The binder covers a helix of the head-to-tail stopper, along with a neighbouring loop and short strand, a surface that mixes hydrophobic and charged side chains. It is an antibody Fv, and residues are numbered sequentially along each chain shown.

Target sequence: MTASRYRKKPVEVDAEQWDGTAEGAASIIEWMLSHGVTARYRCANGLSCPGTVEGHTLSIETLEGTMQASPGDYVIRGVQGEFYPCKPDIFATTYDPL

Starting binder: VH: QVQLQESGPGLVKPSETLSLTCTVSGFSVSDNLWHWVRQAPGKGLEWLGVILQEGITKYNTPFTSRLTISVDTSKNQFSLKLSSVTAADTAVYYCARSLLRVFDHWGQGTLVTVSS VL: EIVLTQSPDFQSVTPKEKVTITCRASQSVKNNLHWYQQKPDQSPKLLIKHTSESVSGIPSRFSGSGSGTDFTLTINSLEAEDAATYYCQQLFVFSATFGQGTKLEIK

Backbone model:
Amino acid sequence: MTASRYRKKPVEVDAEQWDGTAEGAASIIEWMLSHGVTARYRCANGLSCPGTVEGHTLSIETLEGTMQASPGDYVIRGVQGEFYPCKPDIFATTYDPL
Amino acid sequence: QVQLQESGPGLVKPSETLSLTCTVSGFSVSDNLWHWVRQAPGKGLEWLGVILQEGITKYNTPFTSRLTISVDTSKNQFSLKLSSVTAADTAVYYCARSLLRVFDHWGQGTLVTVSS
Amino acid sequence: EIVLTQSPDFQSVTPKEKVTITCRASQSVKNNLHWYQQKPDQSPKLLIKHTSESVSGIPSRFSGSGSGTDFTLTINSLEAEDAATYYCQQLFVFSATFGQGTKLEIK
Repeated sequence: MTASRYRKKPVEVDAEQWDGTAEGAASIIEWMLSHGVTARYRCANGLSCPGTVEGHTLSIETLEGTMQASPGDYVIRGVQGEFYPCKPDIFATTYDPL
Repeated sequence: QVQLQESGPGLVKPSETLSLTCTVSGFSVSDNLWHWVRQAPGKGLEWLGVILQEGITKYNTPFTSRLTISVDTSKNQFSLKLSSVTAADTAVYYCARSLLRVFDHWGQGTLVTVSS
Repeated sequence: EIVLTQSPDFQSVTPKEKVTITCRASQSVKNNLHWYQQKPDQSPKLLIKHTSESVSGIPSRFSGSGSGTDFTLTINSLEAEDAATYYCQQLFVFSATFGQGTKLEIK
């Protein structure tokens, strides 16, 4: 057995939940750009996007590659300034509001 | 070292389409919110619309039937087309970037005159 | 649509005086109200962002205050080069509006 047990240090992060809309994406993109990081929004139906958000994506460049957020996901800014997506159920079990 | 520069014809005939291009340097056109704003001679600033990336747009209500804003990522440009122009569309046209809800970069502006 | 109403439309002012310009929003914009200066034949120049935040390269005689729906741009000790038109601006819900402008002239 090579695994050992550790306890994660407590940390505070900033996060914004994406509602899947272009307006919500614009808010997150502006936040990320203020820290020099890019994201890319895509509407599932191209230029004539209907009122639904299903299939919309927000692509986030991380040090480990491109990750995608879906509607309802959080975008988290980690303690080293990195941005990454988090599913809402995982976010709810991992973080408390301050 | 960010620069925005408007270009296009300075004279357009009534009923035709006004077409302008904003050339962006220092930023990627794909990663920012880009706006068109105009100012008729002796009048105030009028916001026309915004584009995010390749096709997410919002236009000021009076222009929704006549205005198209688009992006050309290969040339790092975004563009404005305003159809069915009249003398009321004579103005200086500015391109601009917004960040955190403020217009932090403006082009120099280009006068477009609508005249027979 | 959020309407921004400036007051006054025009003011003739004496150098070294304190000048105030107001902007009223038709609904709350919280602190998201910005001020621009425009001189003839020039593009607008950002003076104050987010109600009261200073902008690099702008003289300290320019200051902003307010919140919600009522905002003020103040020029302490007006200088001759401050003769210009001043605009307030908001950007909310992917849509921007400007005030109608306030023209300052030197007596």

Every structure and every effect on binding described here comes from computation, not from an experiment. Each trial makes one change to the parent sequence, meaning the best design up to that point.

## Heavy-chain position 33: L to F

Does L to F at heavy-chain position 33 weaken or strengthen binding? It greatly strengthens predicted binding, and the change enters the parent sequence. In CDR-H1, both side chains rest against E30 on the target helix. The gains appear elsewhere, as salt bridges from heavy-chain D31 to target R40 and from heavy-chain R101 to target E30. The broad ring may settle the loops so that these charges can pair.

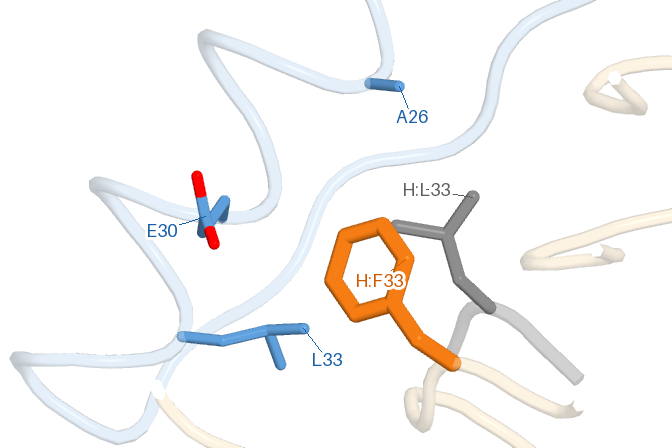
L (gray) to F (orange) at heavy-chain position 33, with target A26, E30 and L33 in blue. Only one of the repeated predictions is pictured each time, with dashes for its possible hydrogen bonds; the text follows the consensus of the predictions, so the two can differ.

## Heavy-chain position 33: F to T

What happens to binding with F to T at heavy-chain position 33? It is predicted to go down, so F stays. Threonine hydrogen-bonds to target E30, but the binder shifts. Despite new hydrogen bonds from heavy-chain S30 and S98, the heavy chain loses hydrophobic contacts with target A26 and I29 and a hydrogen bond to T38. The added polar contacts apparently cannot replace the fit the ring provides.

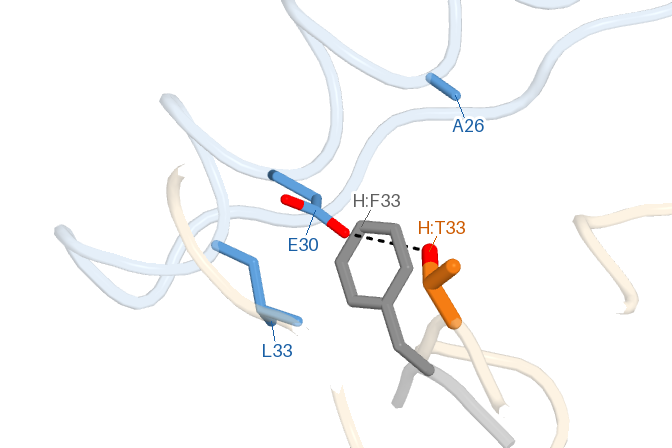
F to T at heavy-chain position 33, beside target A26, E30 and L33.

## Heavy-chain position 55: G to E

What is the effect of G to E at heavy-chain position 55? Negative, by prediction. This CDR-H2 glycine only grazes target A22 and Y41, whereas glutamate lies against Y41 and R42 and hydrogen-bonds to the backbone of C43. Heavy-chain E54 gains a salt bridge to target R40, but heavy-chain D31 loses its links to both R40 and T38, which may outweigh the gains.

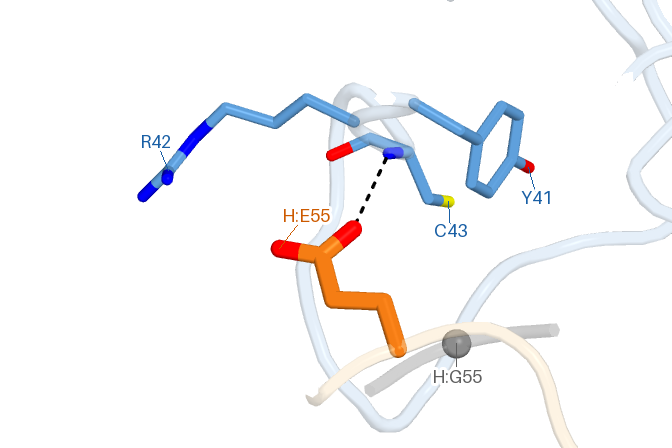
G to E at heavy-chain position 55, with target Y41, R42 and C43.

## Heavy-chain position 52: L to Y

Does L to Y at heavy-chain position 52 strengthen the binder's hold? No, predicted binding gets much weaker. The CDR-H2 leucine sits against A26 and I29, a hydrophobic patch on the target helix. The tyrosine variant cannot be placed reliably, so its contacts are unknown, though a large ring with a polar tip plausibly fits this patch poorly.

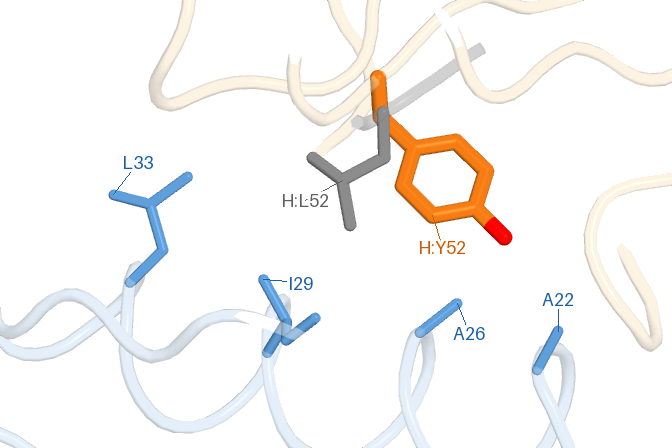
L to Y at heavy-chain position 52, with target A22, A26, I29 and L33.

## Heavy-chain position 52: L to F

Does L to F at heavy-chain position 52 weaken or strengthen binding? It weakens it in the model. Phenylalanine keeps the contact with target A26 but gives up I29. Heavy-chain F33 now reaches both, while heavy-chain D31 loses its hydrogen bond to target T38. Hydrophobic character alone seems insufficient here without leucine's shape.

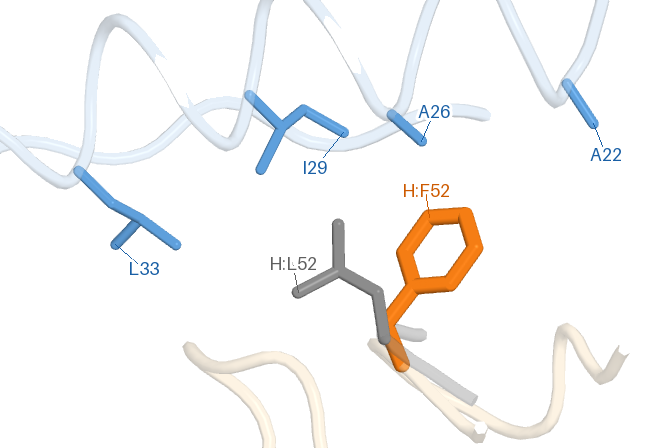
L to F at heavy-chain position 52, with target A22, A26, I29 and L33.

## Light-chain position 93: V to H

What happens to binding with V to H at light-chain position 93? It is expected to fall. Either side chain at this CDR-L3 position only brushes target E23, so the local contacts do not explain the result. Farther away, the heavy chain gains some contacts but loses those from D31 to target T38, a hydrogen bond, and from I56 to target A26.

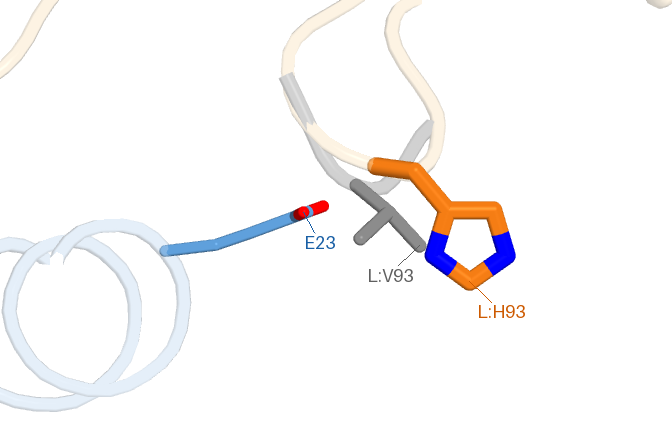
V to H at light-chain position 93, near target E23.

## Heavy-chain position 31: D to Y

What is the effect of D to Y at heavy-chain position 31? Negative, and the predicted loss is large. This CDR-H1 aspartate touches target L33 and T38, hydrogen-bonds to T38 and forms a salt bridge with R40. No trustworthy arrangement emerges with tyrosine, whose bulk and lack of charge probably suit that role badly.

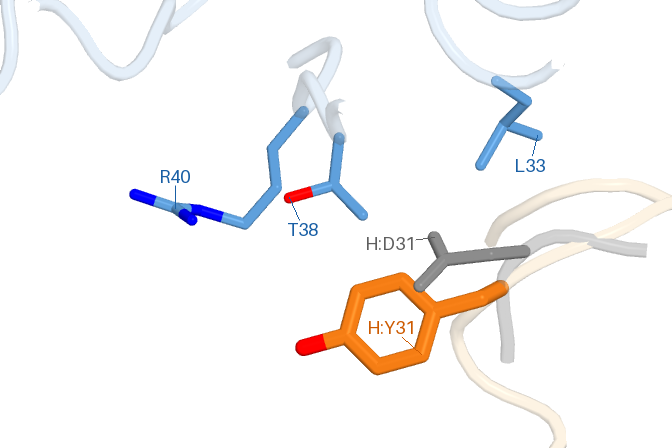
D to Y at heavy-chain position 31, with target L33, T38 and R40.

## Heavy-chain position 53: Q to I

Does Q to I at heavy-chain position 53 tighten the binder's grip? No, computed binding is far weaker. From CDR-H2, glutamine hydrogen-bonds to the backbone of target A39 and Y41 while lying along R40. Isoleucine's side chain cannot make those bonds, a likely reason the model is unsure where this variant sits.

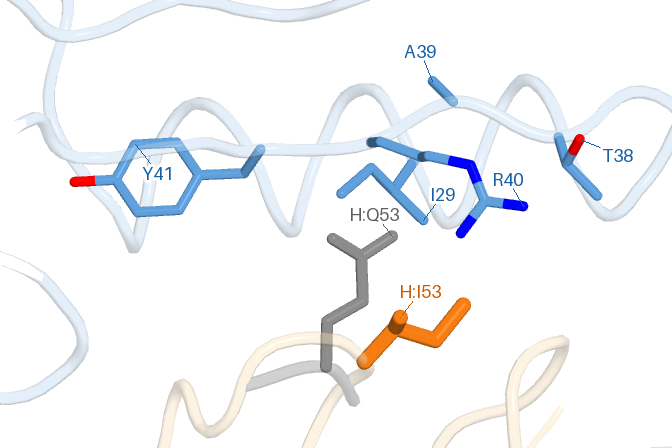
Q to I at heavy-chain position 53, with target I29 and T38 through Y41.

## Heavy-chain position 31: D to E

Does D to E at heavy-chain position 31 weaken or strengthen binding? It is predicted to weaken it. Glutamate keeps the charge, yet only skims target L33 and makes none of aspartate's links to T38 and R40. Heavy-chain Q53 also loses contact with target R40. One extra methylene seems to carry the carboxylate out of position.

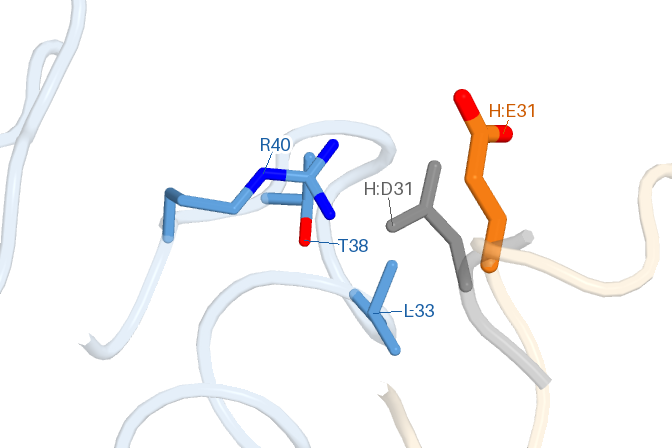
D to E at heavy-chain position 31, with target L33, T38 and R40.

## Heavy-chain position 101: R to N

What happens to binding with R to N at heavy-chain position 101? It drops sharply in the prediction. The CDR-H3 arginine leans on target E30 and forms a salt bridge with it. The variant has no dependable modelled position, and asparagine, short and neutral, presumably cannot stand in for that pairing.

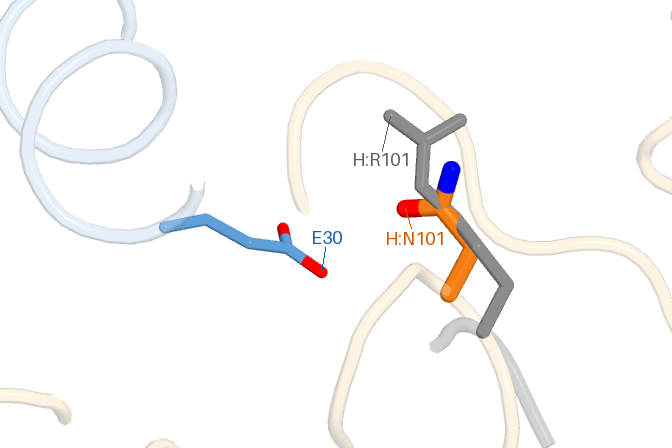
R to N at heavy-chain position 101, near target E30.

## Heavy-chain position 58: K to R

What is the effect of K to R at heavy-chain position 58, in brief? Strongly negative, as computed. The CDR-H2 lysine forms a salt bridge with target E23, while the arginine variant's placement is too uncertain to read contacts from. Since the charge is unchanged, arginine's longer reach or broader tip may be the difficulty.

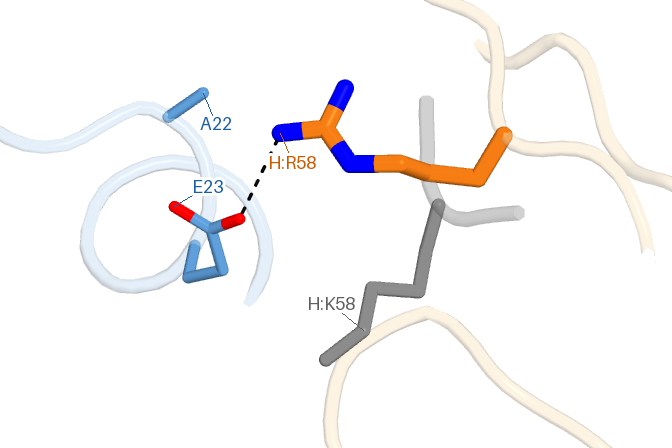
K to R at heavy-chain position 58, with target A22 and E23.

## Heavy-chain position 33: F to I

Does F to I at heavy-chain position 33 strengthen the hold on the target? No, modelled binding gets weaker. Isoleucine still meets target E30, and CDR-H3 adds contacts with target E30 and S34, but heavy-chain I56 leaves target A26. With leucine, threonine and isoleucine all behind phenylalanine, this position appears to prefer a larger, flat side chain.

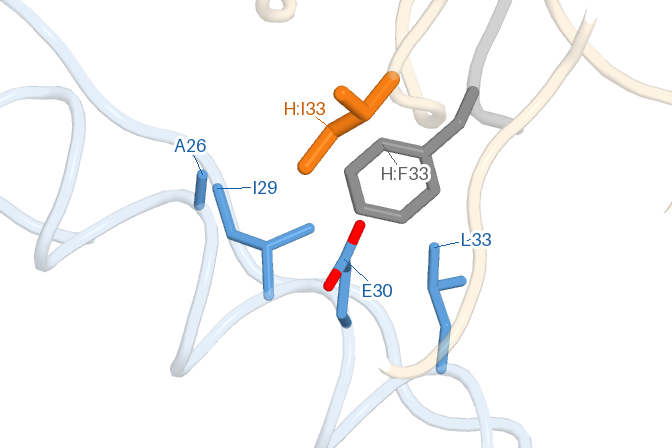
F to I at heavy-chain position 33, with target A26, I29, E30 and L33.

## Light-chain position 94: F to L

Does F to L at light-chain position 94 weaken or strengthen binding? It strengthens predicted binding, and joins heavy-chain F33 in the parent sequence. In CDR-L3, leucine rests on target E23 and A26 just as phenylalanine does, so the contacts leave the gain unexplained. A smaller side chain may simply sit more comfortably against this end of the helix.

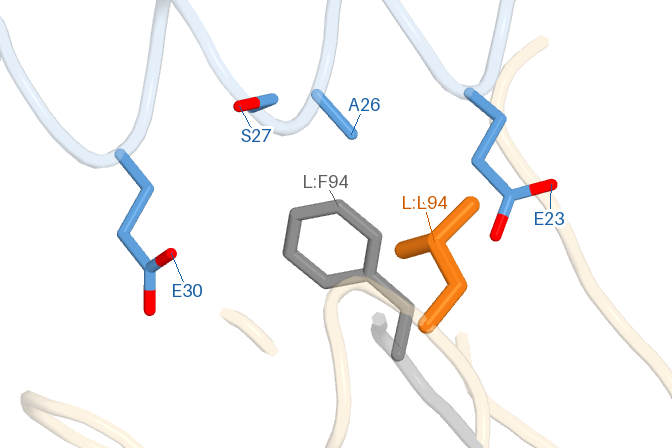
F to L at light-chain position 94, with target E23, A26, S27 and E30.

## Heavy-chain position 52: L to Y with light-chain L94

What happens to binding when L to Y at heavy-chain position 52 is made in the updated parent sequence? It is predicted to fall steeply again. Tyrosine touches target A26 and hydrogen-bonds to the backbone of A22, but lacks leucine's contact with I29. The binder shifts, and heavy-chain D31 parts from target T38. Making room for the ring seems to cost more than the new bond returns.

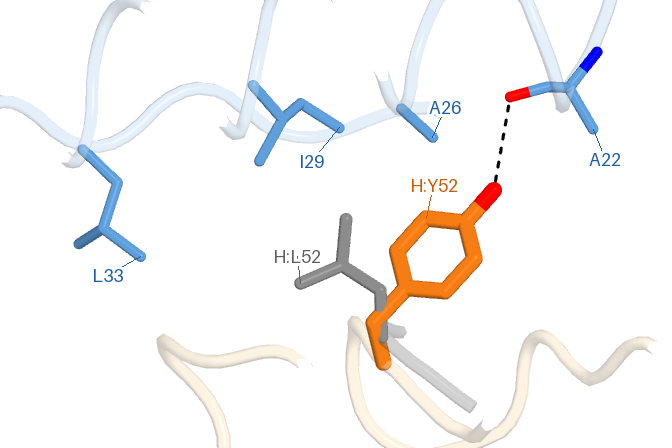
L to Y at heavy-chain position 52, with target A22, A26, I29 and L33.

## Heavy-chain position 53: Q to M

What does Q to M at heavy-chain position 53 mean for binding? Negative, by a wide predicted margin. Methionine roughly matches glutamine's length but lacks the amide that bonds to the backbone of target A39 and Y41. As with isoleucine, no reliable complex emerges, which suggests those hydrogen bonds matter more than filling the space.

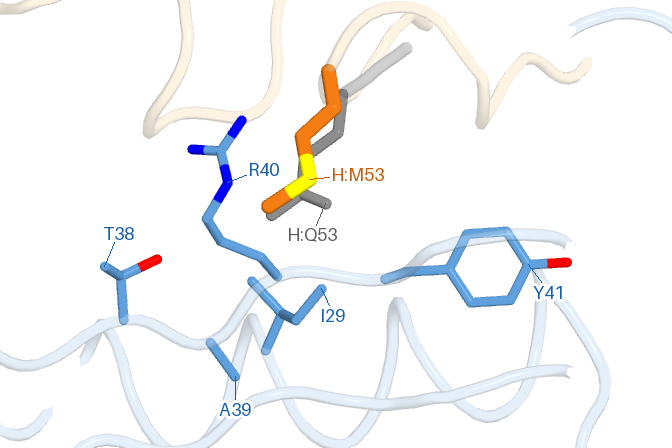
Q to M at heavy-chain position 53, with target I29 and T38 through Y41.

## Heavy-chain position 52: L to I

Does L to I at heavy-chain position 52 help the binder hold on? No, binding is expected to be much weaker. Of leucine's target partners, isoleucine keeps A26 and loses I29, and heavy-chain D31 comes away from target T38. The two side chains are the same size, so the location of the branch probably matters.

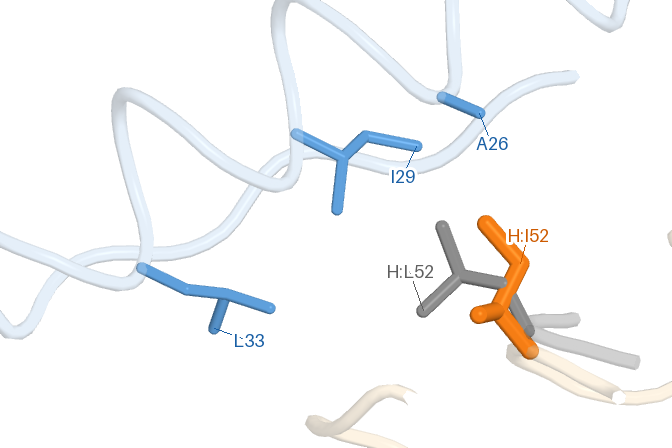
L to I at heavy-chain position 52, with target A26, I29 and L33.

## The resulting design

The best design carries L to F at heavy-chain position 33 and F to L at light-chain position 94. Its predicted binding is far better than the starting binder's, though confidence in the modelled interface is only moderate.

Final binder: VH: QVQLQESGPGLVKPSETLSLTCTVSGFSVSDNFWHWVRQAPGKGLEWLGVILQEGITKYNTPFTSRLTISVDTSKNQFSLKLSSVTAADTAVYYCARSLLRVFDHWGQGTLVTVSS VL: EIVLTQSPDFQSVTPKEKVTITCRASQSVKNNLHWYQQKPDQSPKLLIKHTSESVSGIPSRFSGSGSGTDFTLTINSLEAEDAATYYCQQLFVLSATFGQGTKLEIK

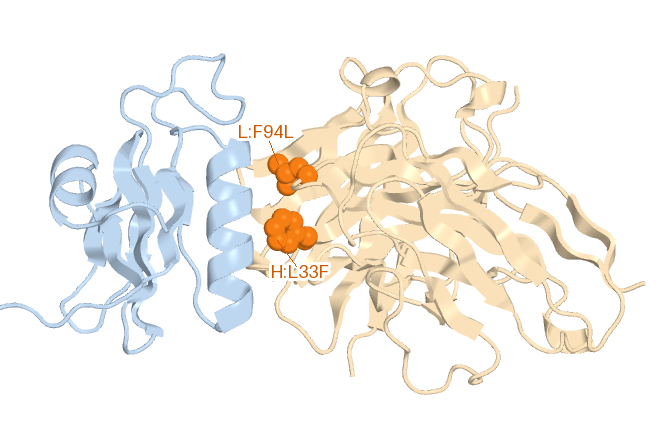
The whole final complex, with the target pale blue, the binder pale orange and the side chains that differ from the start as orange spheres.

What does this target want from a binder? Along its helix, the predictions favor phenylalanine at heavy-chain position 33 against target E30, leucine at heavy-chain position 52 across target A26 and I29, and leucine at light-chain position 94 against target E23 and A26. Where the loop meets the strand, they favor the amide of heavy-chain Q53 bonding to the target backbone. Charged partners complete the fit, with heavy-chain D31, K58 and R101 pairing with target R40, E23 and E30, respectively.

The predictions argue against rings at heavy-chain position 52, hydrophobic replacements at 53, glutamate in place of glycine at 55, and histidine in place of valine at light-chain position 93. Even the conservative heavy-chain changes at 31, 52 and 58 lower predicted binding, so side-chain length and shape appear to matter alongside charge and hydrophobicity.